The target is a DUF6894 domain-containing protein from Bradyrhizobium, possibly a single domain of it: MPLYHFDLVNTKTVADQGGAELADDIAAMDSADNIARRLLGEHPNLKNRHYSILVTNEDGDEICRLPLDIIH

The starting binder is a nanobody: QLQLVESGGGLVQAGGSLRLSCTASGSSYYMGWFRQGPGKEREFVAVIFVKNGLTYYVDSVKGRFTISRDNAKNTLYLQMNSLKSEDTAVYYCAAFERNGYGWDYWGKGTRVTVSS

Co-folded model of the target and the binder:
Amino acid sequence: MPLYHFDLVNTKTVADQGGAELADDIAAMDSADNIARRLLGEHPNLKNRHYSILVTNEDGDEICRLPLDIIH
Amino acid sequence: QLQLVESGGGLVQAGGSLRLSCTASGSSYYMGWFRQGPGKEREFVAVIFVKNGLTYYVDSVKGRFTISRDNAKNTLYLQMNSLKSEDTAVYYCAAFERNGYGWDYWGKGTRVTVSS
């Protein structure tokens, strides 16, 4: 299965959130959603501070940026 | 300057369908829909990541709403099916550019009213 990497980012900060072997880009987006929800549960102050979960594939290509601001 | 123009709003019965359109004057990396219901804060509805076509939805619209984009026409769509009274809102098209700090571009909105 393809390997994906997850980072918490904004314009100034990058914090590694690890990686996972996942079936496809859709599964990677679902994993990013789970990561974002866990981070907001632990650190609610991250909301509305322009943070995103950056999802990259093993070639380093950006798959998506999931903004924490849109997590309900 | 990126300009976003929404259309397609109106009055519809519960259980009905509407398709919203948003025409952009240029290209952007991410486009999405937000909405603001009466007495509520603006909330996220859906986003499409233009490069790879991935989509993400708020839980309350999953399975009922479909976001899509025609890249050749720079037009964003929101197909809304099985509409409920709680979907009543002003719907806004928005764009997120990679070199910006978030949702920097907004349309003026199109009103959707769902009656029972």
């Amino acid at each position: 299965m393809p390997l994906y990497h997850f980072d918490l980012v904004n314009t100034k900060t990058v914090a590694d959130q690890g990686g996972a072997e996942l079936a496809d880009d859709i599964a990677a987006m679902d994993s990013a959603d789970n990561i974002a929800r866990r981070l907001l549960g632990e650190h609610p102050n991250l909301k509305n501070r322009h943070y995103s979960i950056l999802v990259t594939n093993e070639d380093g290509d950006e798959i998506c940026r999931l903004p924490l601001d849109i997590i309900h | 300057q990126l300009q976003l123009v929404e259309s397609g709003g109106g009055l519809v019965q519960a259980g009905g369908s509407l398709r919203l359109s948003c025409t952009a004057s240029g290209s952007s990396y991410y486009m999405g829909w937000f909405r603001q219901g009466p007495g509520k804060e603006r909330e996220f509805v859906a986003v499409i990541f233009v490069k790879n076509g991935l989509t993400y939805y708020v839980d309350s619209v999953k399975g009922r709403f479909t976001i899509s984009r025609d890249n050749a026409k720079n037009t964003l769509y929101l197909q809304m099916n099985s509409l409920k009274s709680e979907d009543t809102a002003v719907y806004y098209c928005a764009a997120f550019e990679r070199n910006g700090y978030g949702w920097d571009y907004w349309g003026k909105g199109t009103r959707v009213t769902v009656s029972s």

Numbering runs sequentially along each chain and follows no antibody scheme. The target's site combines a helical face (Asp25, Ile26, Met29, Asp33), a strand from Ile63 to Pro67, and nearby residues such as Glu62 and Ile70, so hydrophobic surface lies among acidic side chains.

All structures and binding changes here are computed predictions, not observations. Each mutant is made from, and compared with, the best design so far, called the parent.

## Mutant 1: p.Tyr29Leu

Binder Tyr29 makes no lasting contact with the target. Should the binder carry p.Tyr29Leu, its predicted affinity falls. The mutant cannot be placed reliably on the target, and the contacts do not explain why. The parent stays.

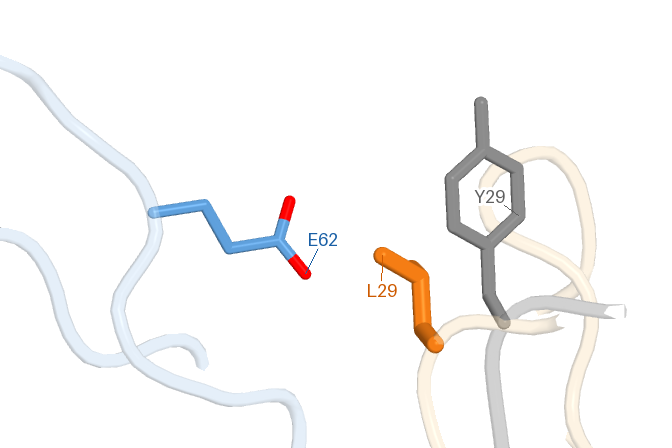
The p.Tyr29Leu edit near target Glu62, with the old side chain gray, the new one orange and the target blue. Dashes in these pictures mark polar contacts in a single prediction; the description keeps to bonds found in a majority of the models.

## Mutant 2: p.Tyr29Leu and p.Phe96Met

The same edit now comes with one at binder Phe96, which rests against target Pro67. If both are made, binding is predicted to improve. Leu29 makes no lasting contact, Met96 still meets Pro67, and binder Tyr101 gains contact with target Val9 and a hydrogen bond to target Arg65. Since Leu29 alone fares worse, the credit probably goes to methionine, whose flexibility may let neighboring residues settle. Both edits are carried forward.

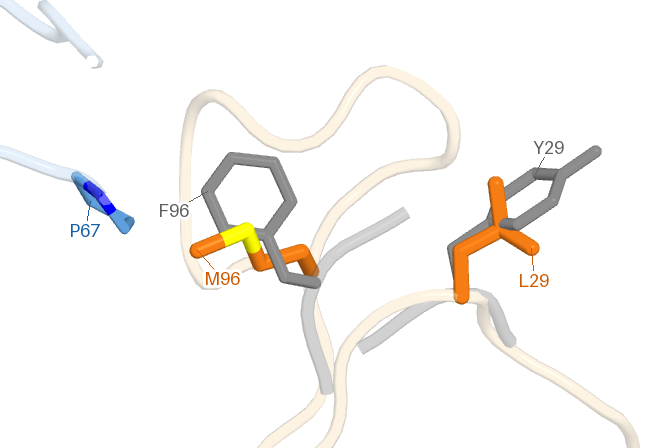
The p.Phe96Met and p.Tyr29Leu edits, with target Pro67.

## Mutant 3: p.Val47Phe

Binder Val47 only grazes target Ile70. As long as p.Val47Phe is included, the binder is expected to outbind the parent. The ring lies against target Cys64, Leu66 and Ile70, apparently filling hydrophobic space that valine cannot reach. Binder Phe49 also shifts from target Met29 toward Glu62 and Ile63. This mutant becomes the parent.

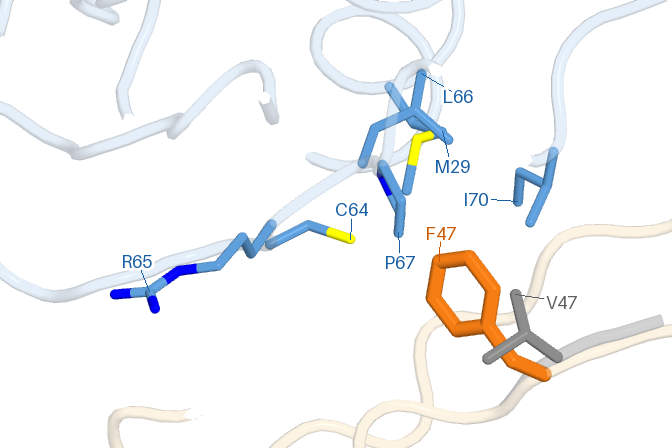
The p.Val47Phe edit among target Cys64, Leu66 and Ile70.

## Mutant 4: p.Phe47Val and p.Leu54Lys

Binder Phe47 covers target Cys64, Leu66 and Ile70, while binder Leu54 meets target Asp25, Ile26, Met29 and Cys64. Should the binder carry both edits, its predicted affinity falls sharply. No dependable binding arrangement emerges. The reversion undoes a gain, and lysine may suit the partly hydrophobic surface poorly, but its share cannot be separated. Neither edit is kept.

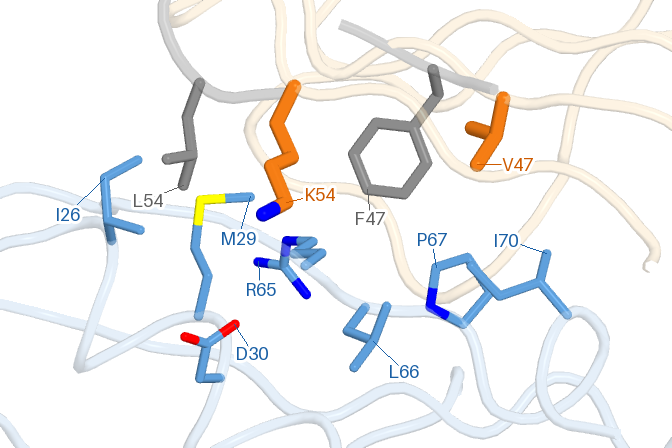
The p.Leu54Lys and p.Phe47Val edits, with target Ile26, Met29, Leu66 and Ile70.

## Mutant 5: p.Tyr30Arg

Binder Tyr30 lies against target Cys64 and Arg65 and hydrogen-bonds to Glu62 and the Arg65 backbone. If p.Tyr30Arg is made, modelled binding is severely compromised. The binder's placement becomes uncertain. Arginine could in principle pair with Glu62, but losing the ring and bringing positive charge near Arg65 probably cost more. The parent stands.

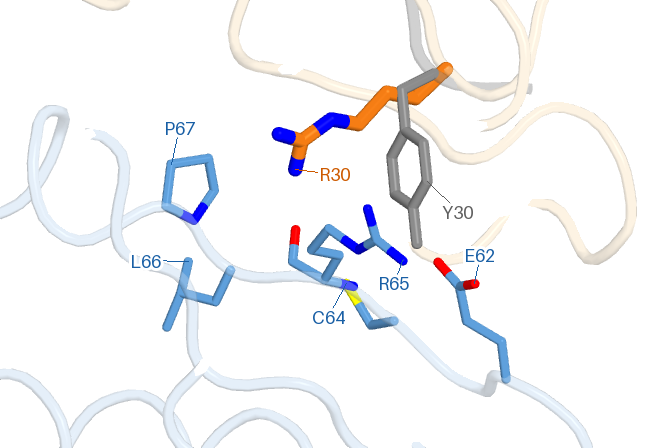
The p.Tyr30Arg edit laid onto the parent's pose, with target Glu62, Cys64 and Arg65.

## Mutant 6: p.Tyr30Arg and p.Arg98Lys

The Tyr30 replacement returns alongside an edit at binder Arg98, which has no persistent target contact in this parent. With both included, the binder is expected to underperform the parent by far. Again no reliable complex emerges, so lysine evidently does not compensate for the missing tyrosine. Both edits are dropped.

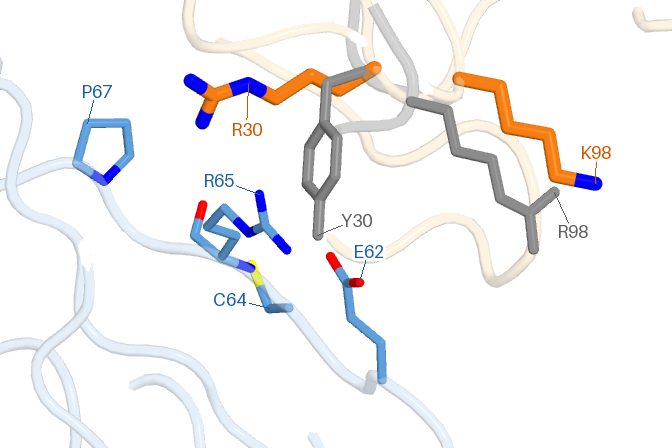
The p.Tyr30Arg and p.Arg98Lys edits laid onto the parent's pose, with target Glu62 and Arg65.

## Mutant 7: p.Asn52Gly

Binder Asn52 hydrogen-bonds to the backbone of target Ile63. Should the binder carry p.Asn52Gly, its computed affinity falls. Glycine makes no lasting contact, so the edit likely removes an anchor on the strand and may also loosen the binder's loop. Asn52 stays.

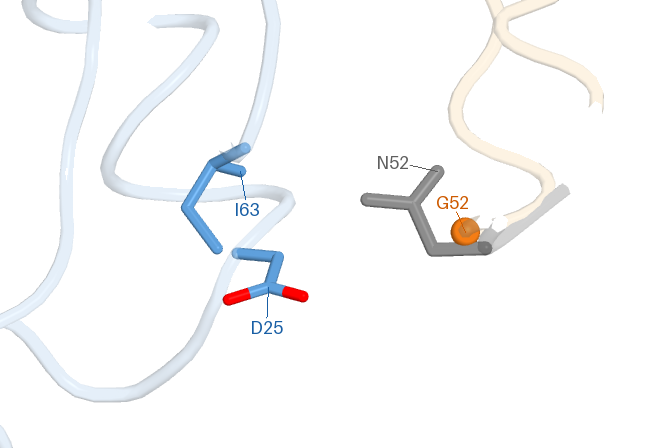
The p.Asn52Gly edit near target Asp25 and Ile63.

## Mutant 8: p.Phe47Val and p.Asn99Tyr

Binder Phe47 occupies the patch around target Leu66, and binder Asn99 just brushes target Arg65. If both edits are made, predicted binding suffers greatly. Tyr99 leans on Arg65, but Val47 hardly reaches target Ile70, and binder Tyr30 loses its hydrogen bond to target Glu62. The missing phenylalanine probably contributes, while the effect of Tyr99 alone is unknown. The parent is unchanged.

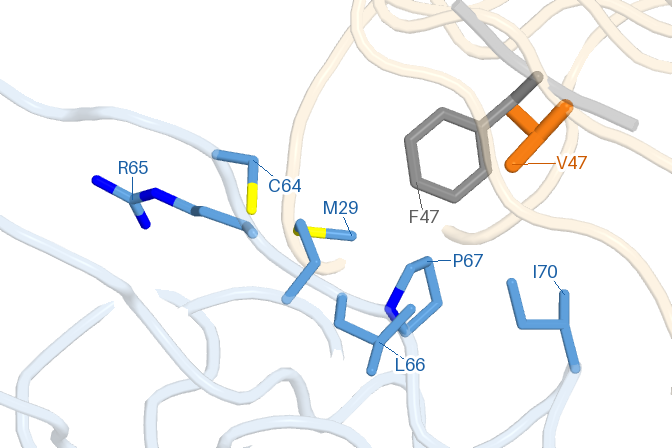
The p.Phe47Val edit, with target Cys64, Leu66 and Ile70.

## Mutant 9: p.Tyr56Arg

Binder Tyr56 touches target Met29, Asp33, Leu66 and Ile70 and hydrogen-bonds to Asp33. As long as p.Tyr56Arg is included, the binder is predicted to track the parent closely. Arg56 keeps Met29 and forms salt bridges with target Asp30 and Asp33, but gives up Leu66 and Ile70. Binder Leu54 also leaves target Asp25 and Ile26. Charge pairing seems to offset the lost packing, and the parent retains Tyr56.

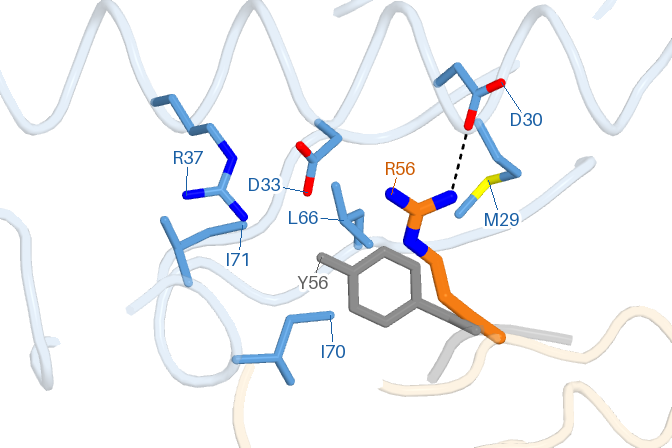
The p.Tyr56Arg edit, with target Met29, Asp30 and Asp33.

## Mutant 10: p.Phe47Leu and p.Leu54Val

These edits shrink binder Phe47, on target Cys64, Leu66 and Ile70, and binder Leu54, mainly on the target helix. Should the binder carry both, its predicted affinity drops steeply. Leu47 only skims the target, and Val54 loses target Ile26 while keeping Asp25, Met29 and Cys64. Reach appears to matter as well as hydrophobicity, though neither edit is isolated. Neither is kept.

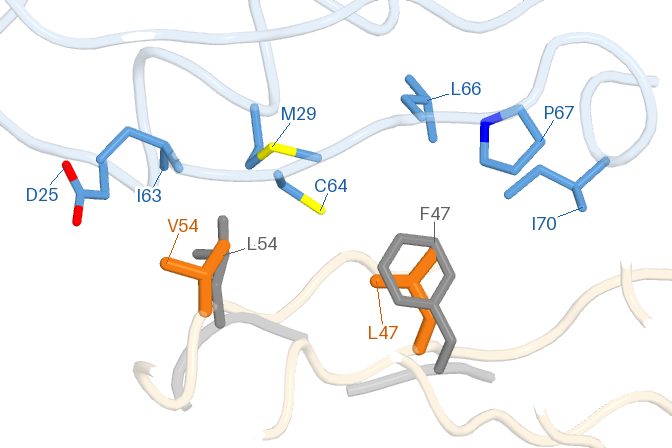
The p.Leu54Val and p.Phe47Leu edits, with target Asp25, Met29, Cys64 and Ile70.

## Mutant 11: p.Leu54Ile and p.Tyr56Glu

Binder Leu54 and Tyr56 both touch target Met29, and Tyr56 hydrogen-bonds to target Asp33. If both edits are made, modelled binding is badly compromised. No trustworthy placement results. Glutamate plausibly repels target Asp30 and Asp33, where arginine is tolerated, although the altered branching of Ile54 may contribute. The parent stays.

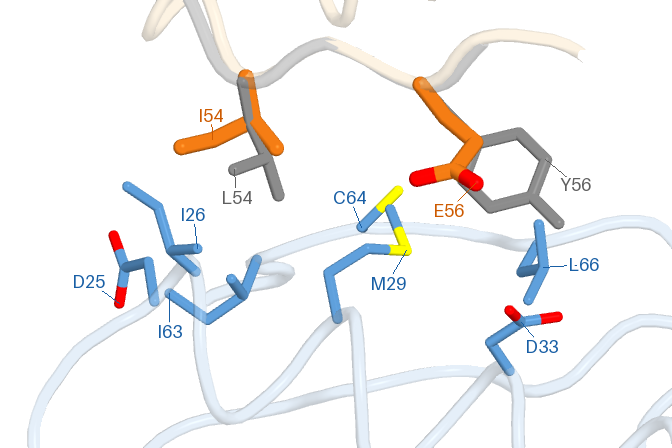
The p.Leu54Ile and p.Tyr56Glu edits laid onto the parent's pose, with target Ile26, Met29 and Asp33.

## Mutant 12: p.Phe49Asn

Binder Phe49 lies over target Glu62, Ile63 and Cys64. With p.Phe49Asn included, the binder is expected to outbind the parent. Asn49 hydrogen-bonds to the Ile63 backbone, while binder Phe34 gains contact with target Ile70 and binder Tyr101 with target Val9. A strand's backbone offers polar groups even where its side chains are hydrophobic, so a compact amide probably fits better than a ring. The edit is carried forward.

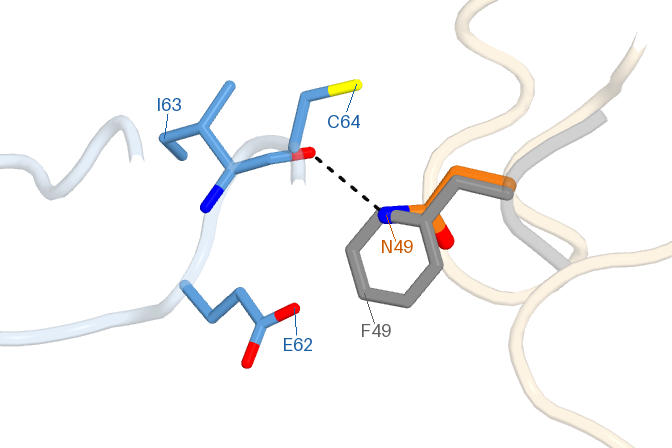
The p.Phe49Asn edit beside target Glu62, Ile63 and Cys64.

## Mutant 13: p.Met96Tyr

Binder Met96 rests against target Pro67. Should the binder carry p.Met96Tyr, its computed affinity falls. Tyr96 instead meets target Arg65 and hydrogen-bonds to target Ser52. Binder Tyr101 loses target Val9, Asn10 and Thr11, and binder Arg98 pairs with target Glu62 but approaches the like-charged Arg65. The rigid ring seems to disturb more than it adds, so Met96 stays.

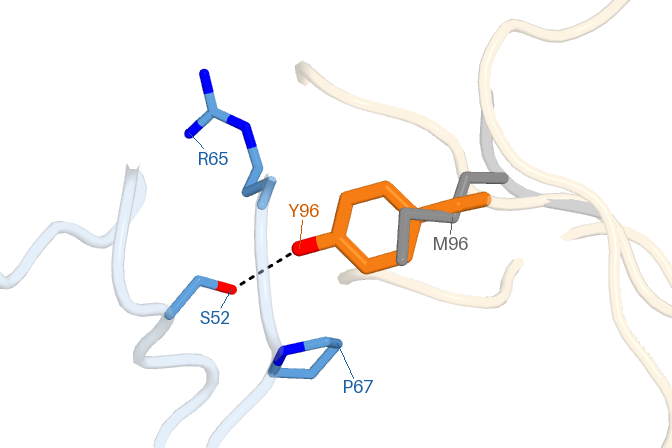
The p.Met96Tyr edit, with target Ser52, Arg65 and Pro67.

## Mutant 14: p.Asn52Ile

Binder Asn52 still hydrogen-bonds to the target's Ile63 backbone. If p.Asn52Ile is made, predicted binding is heavily compromised. Isoleucine touches Ile63, but its side chain cannot hydrogen-bond. Together with the glycine result, this suggests that the polar link matters more than filling space. The edit is dropped.

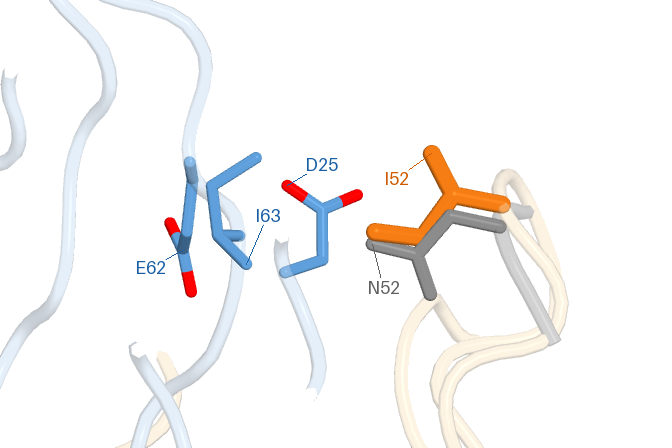
The p.Asn52Ile edit near target Asp25, Glu62 and Ile63.

## Mutant 15: p.Asn49Asp

Binder Asn49 also bonds to the target's Ile63 backbone. As long as p.Asn49Asp is included, the binder is expected to trail the parent by far. Its position on the target becomes uncertain. Aspartate has nearly the same shape, but lacks the amide's hydrogen-bond donor and probably repels target Glu62. Asn49 stays.

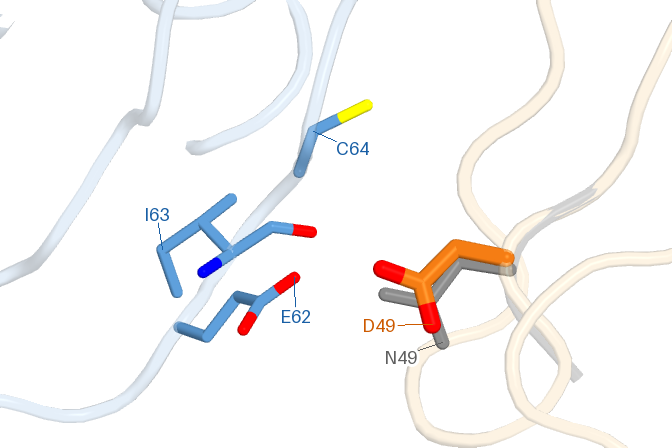
The p.Asn49Asp edit laid onto the parent's pose, with target Glu62, Ile63 and Cys64.

## Mutant 16: p.Tyr56Pro

Binder Tyr56 now spans target Met29, Asp33, Leu66, Ile70 and Ile71. Should the binder carry p.Tyr56Pro, its predicted affinity plunges. No convincing complex emerges. Proline offers neither tyrosine's reach nor arginine's charge, and may distort the binder's backbone. The parent stands.

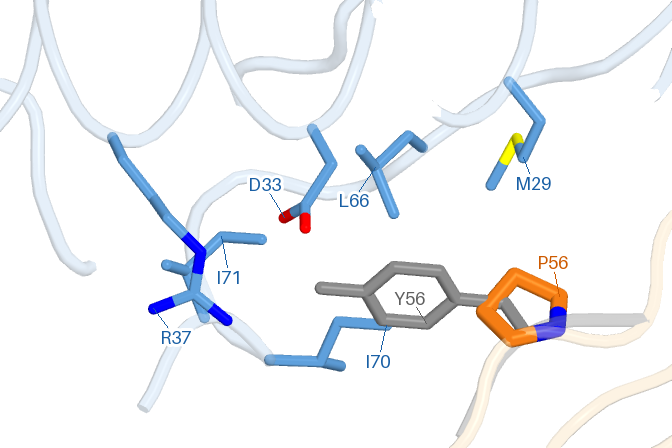
The p.Tyr56Pro edit laid onto the parent's pose, with target Met29, Asp33 and Ile70.

## Mutant 17: p.Asn49Leu

This edit swaps binder Asn49, bonded to the target's Ile63 backbone, for a similarly sized hydrophobic residue. If it is made, modelled binding weakens. Leu49 touches target Cys64 without the hydrogen bond, and binder Tyr30 loses its hold on target Glu62 and its packing against Arg65. Both changes likely contribute, and the edit is not kept.

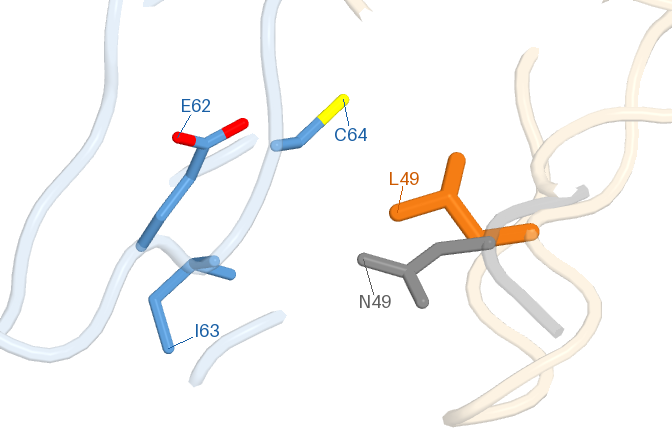
The p.Asn49Leu edit beside target Glu62, Ile63 and Cys64.

## Mutant 18: p.Phe47Trp

Binder Phe47 sits among target Met29, Cys64, Leu66 and Ile70. With p.Phe47Trp included, the binder is predicted to fall far behind the parent. Tryptophan loses Ile70 but keeps the rest. The larger ring may fit awkwardly, though the contacts alone hardly explain so large a drop. Phe47 stays.

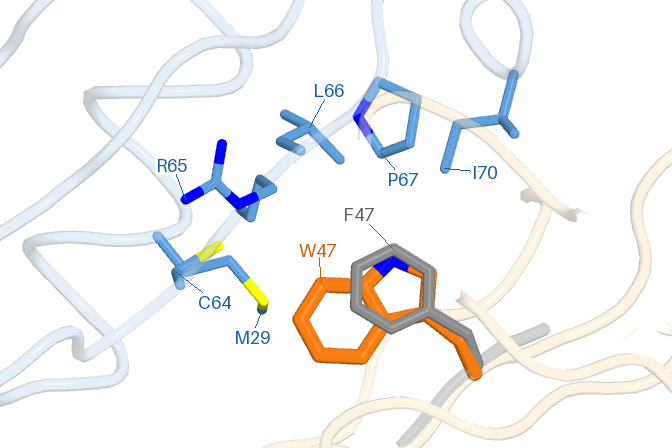
The p.Phe47Trp edit among target Met29, Cys64, Leu66 and Ile70.

## Mutant 19: p.Asn49Met

Here a longer, flexible side chain replaces binder Asn49 at the target's Ile63 backbone. Should the binder carry p.Asn49Met, its computed affinity falls sharply. Met49 touches target Glu62 and Ile63 without the hydrogen bond. Binder Tyr30, Met96 and Tyr101 lose packing against target Glu62, Pro67 and Val9, respectively, suggesting that Asn49 helps seat the wider interface. The parent is retained.

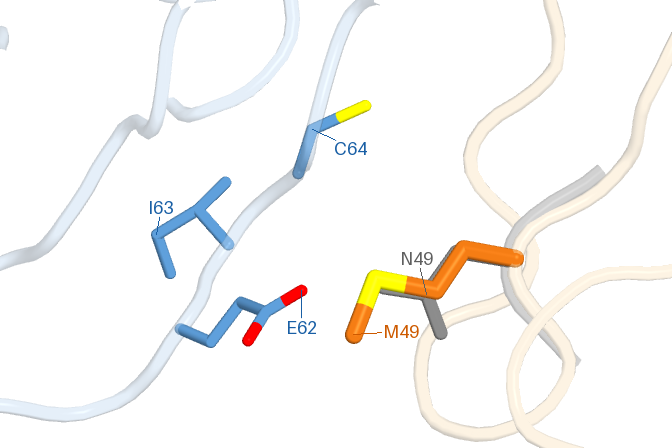
The p.Asn49Met edit beside target Glu62, Ile63 and Cys64.

## What the predictions favor

The best design carries p.Tyr29Leu, p.Val47Phe, p.Phe49Asn and p.Phe96Met: QLQLVESGGGLVQAGGSLRLSCTASGSSLYMGWFRQGPGKEREFVAFINVKNGLTYYVDSVKGRFTISRDNAKNTLYLQMNSLKSEDTAVYYCAAMERNGYGWDYWGKGTRVTVSS

It is predicted to bind far better than the starting nanobody, with moderate confidence in its modelled interface.

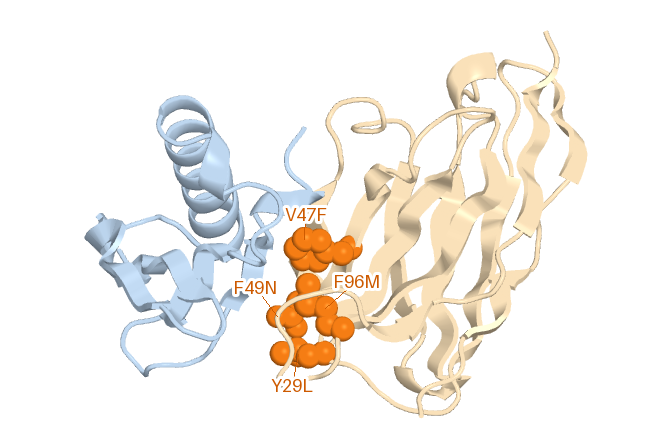
The final complex, with the target pale blue, the binder pale orange and side chains that differ from the start as orange spheres.

On the target's hydrophobic patch of Met29, Cys64, Leu66 and Ile70, the predictions favor phenylalanine at binder position 47, where valine appears too small and tryptophan too large. At the target's Ile63 backbone, they favor neutral, hydrogen-bonding asparagines at binder positions 49 and 52. They also favor binder Tyr30 against target Glu62 and Arg65, and flexible Met96 against target Pro67. Binder position 56, facing target Asp33, accepts tyrosine or arginine. Binder Leu54 and Tyr101 add packing, though neither is edited alone, and Leu29 shows no benefit of its own.

The predictions argue against hydrophobic replacements for either asparagine, and against binder Gly52, Arg30, Pro56 or an aromatic ring at position 96. Acidic side chains facing this target's own acids also look best avoided, clearly at binder position 49 and possibly at 56.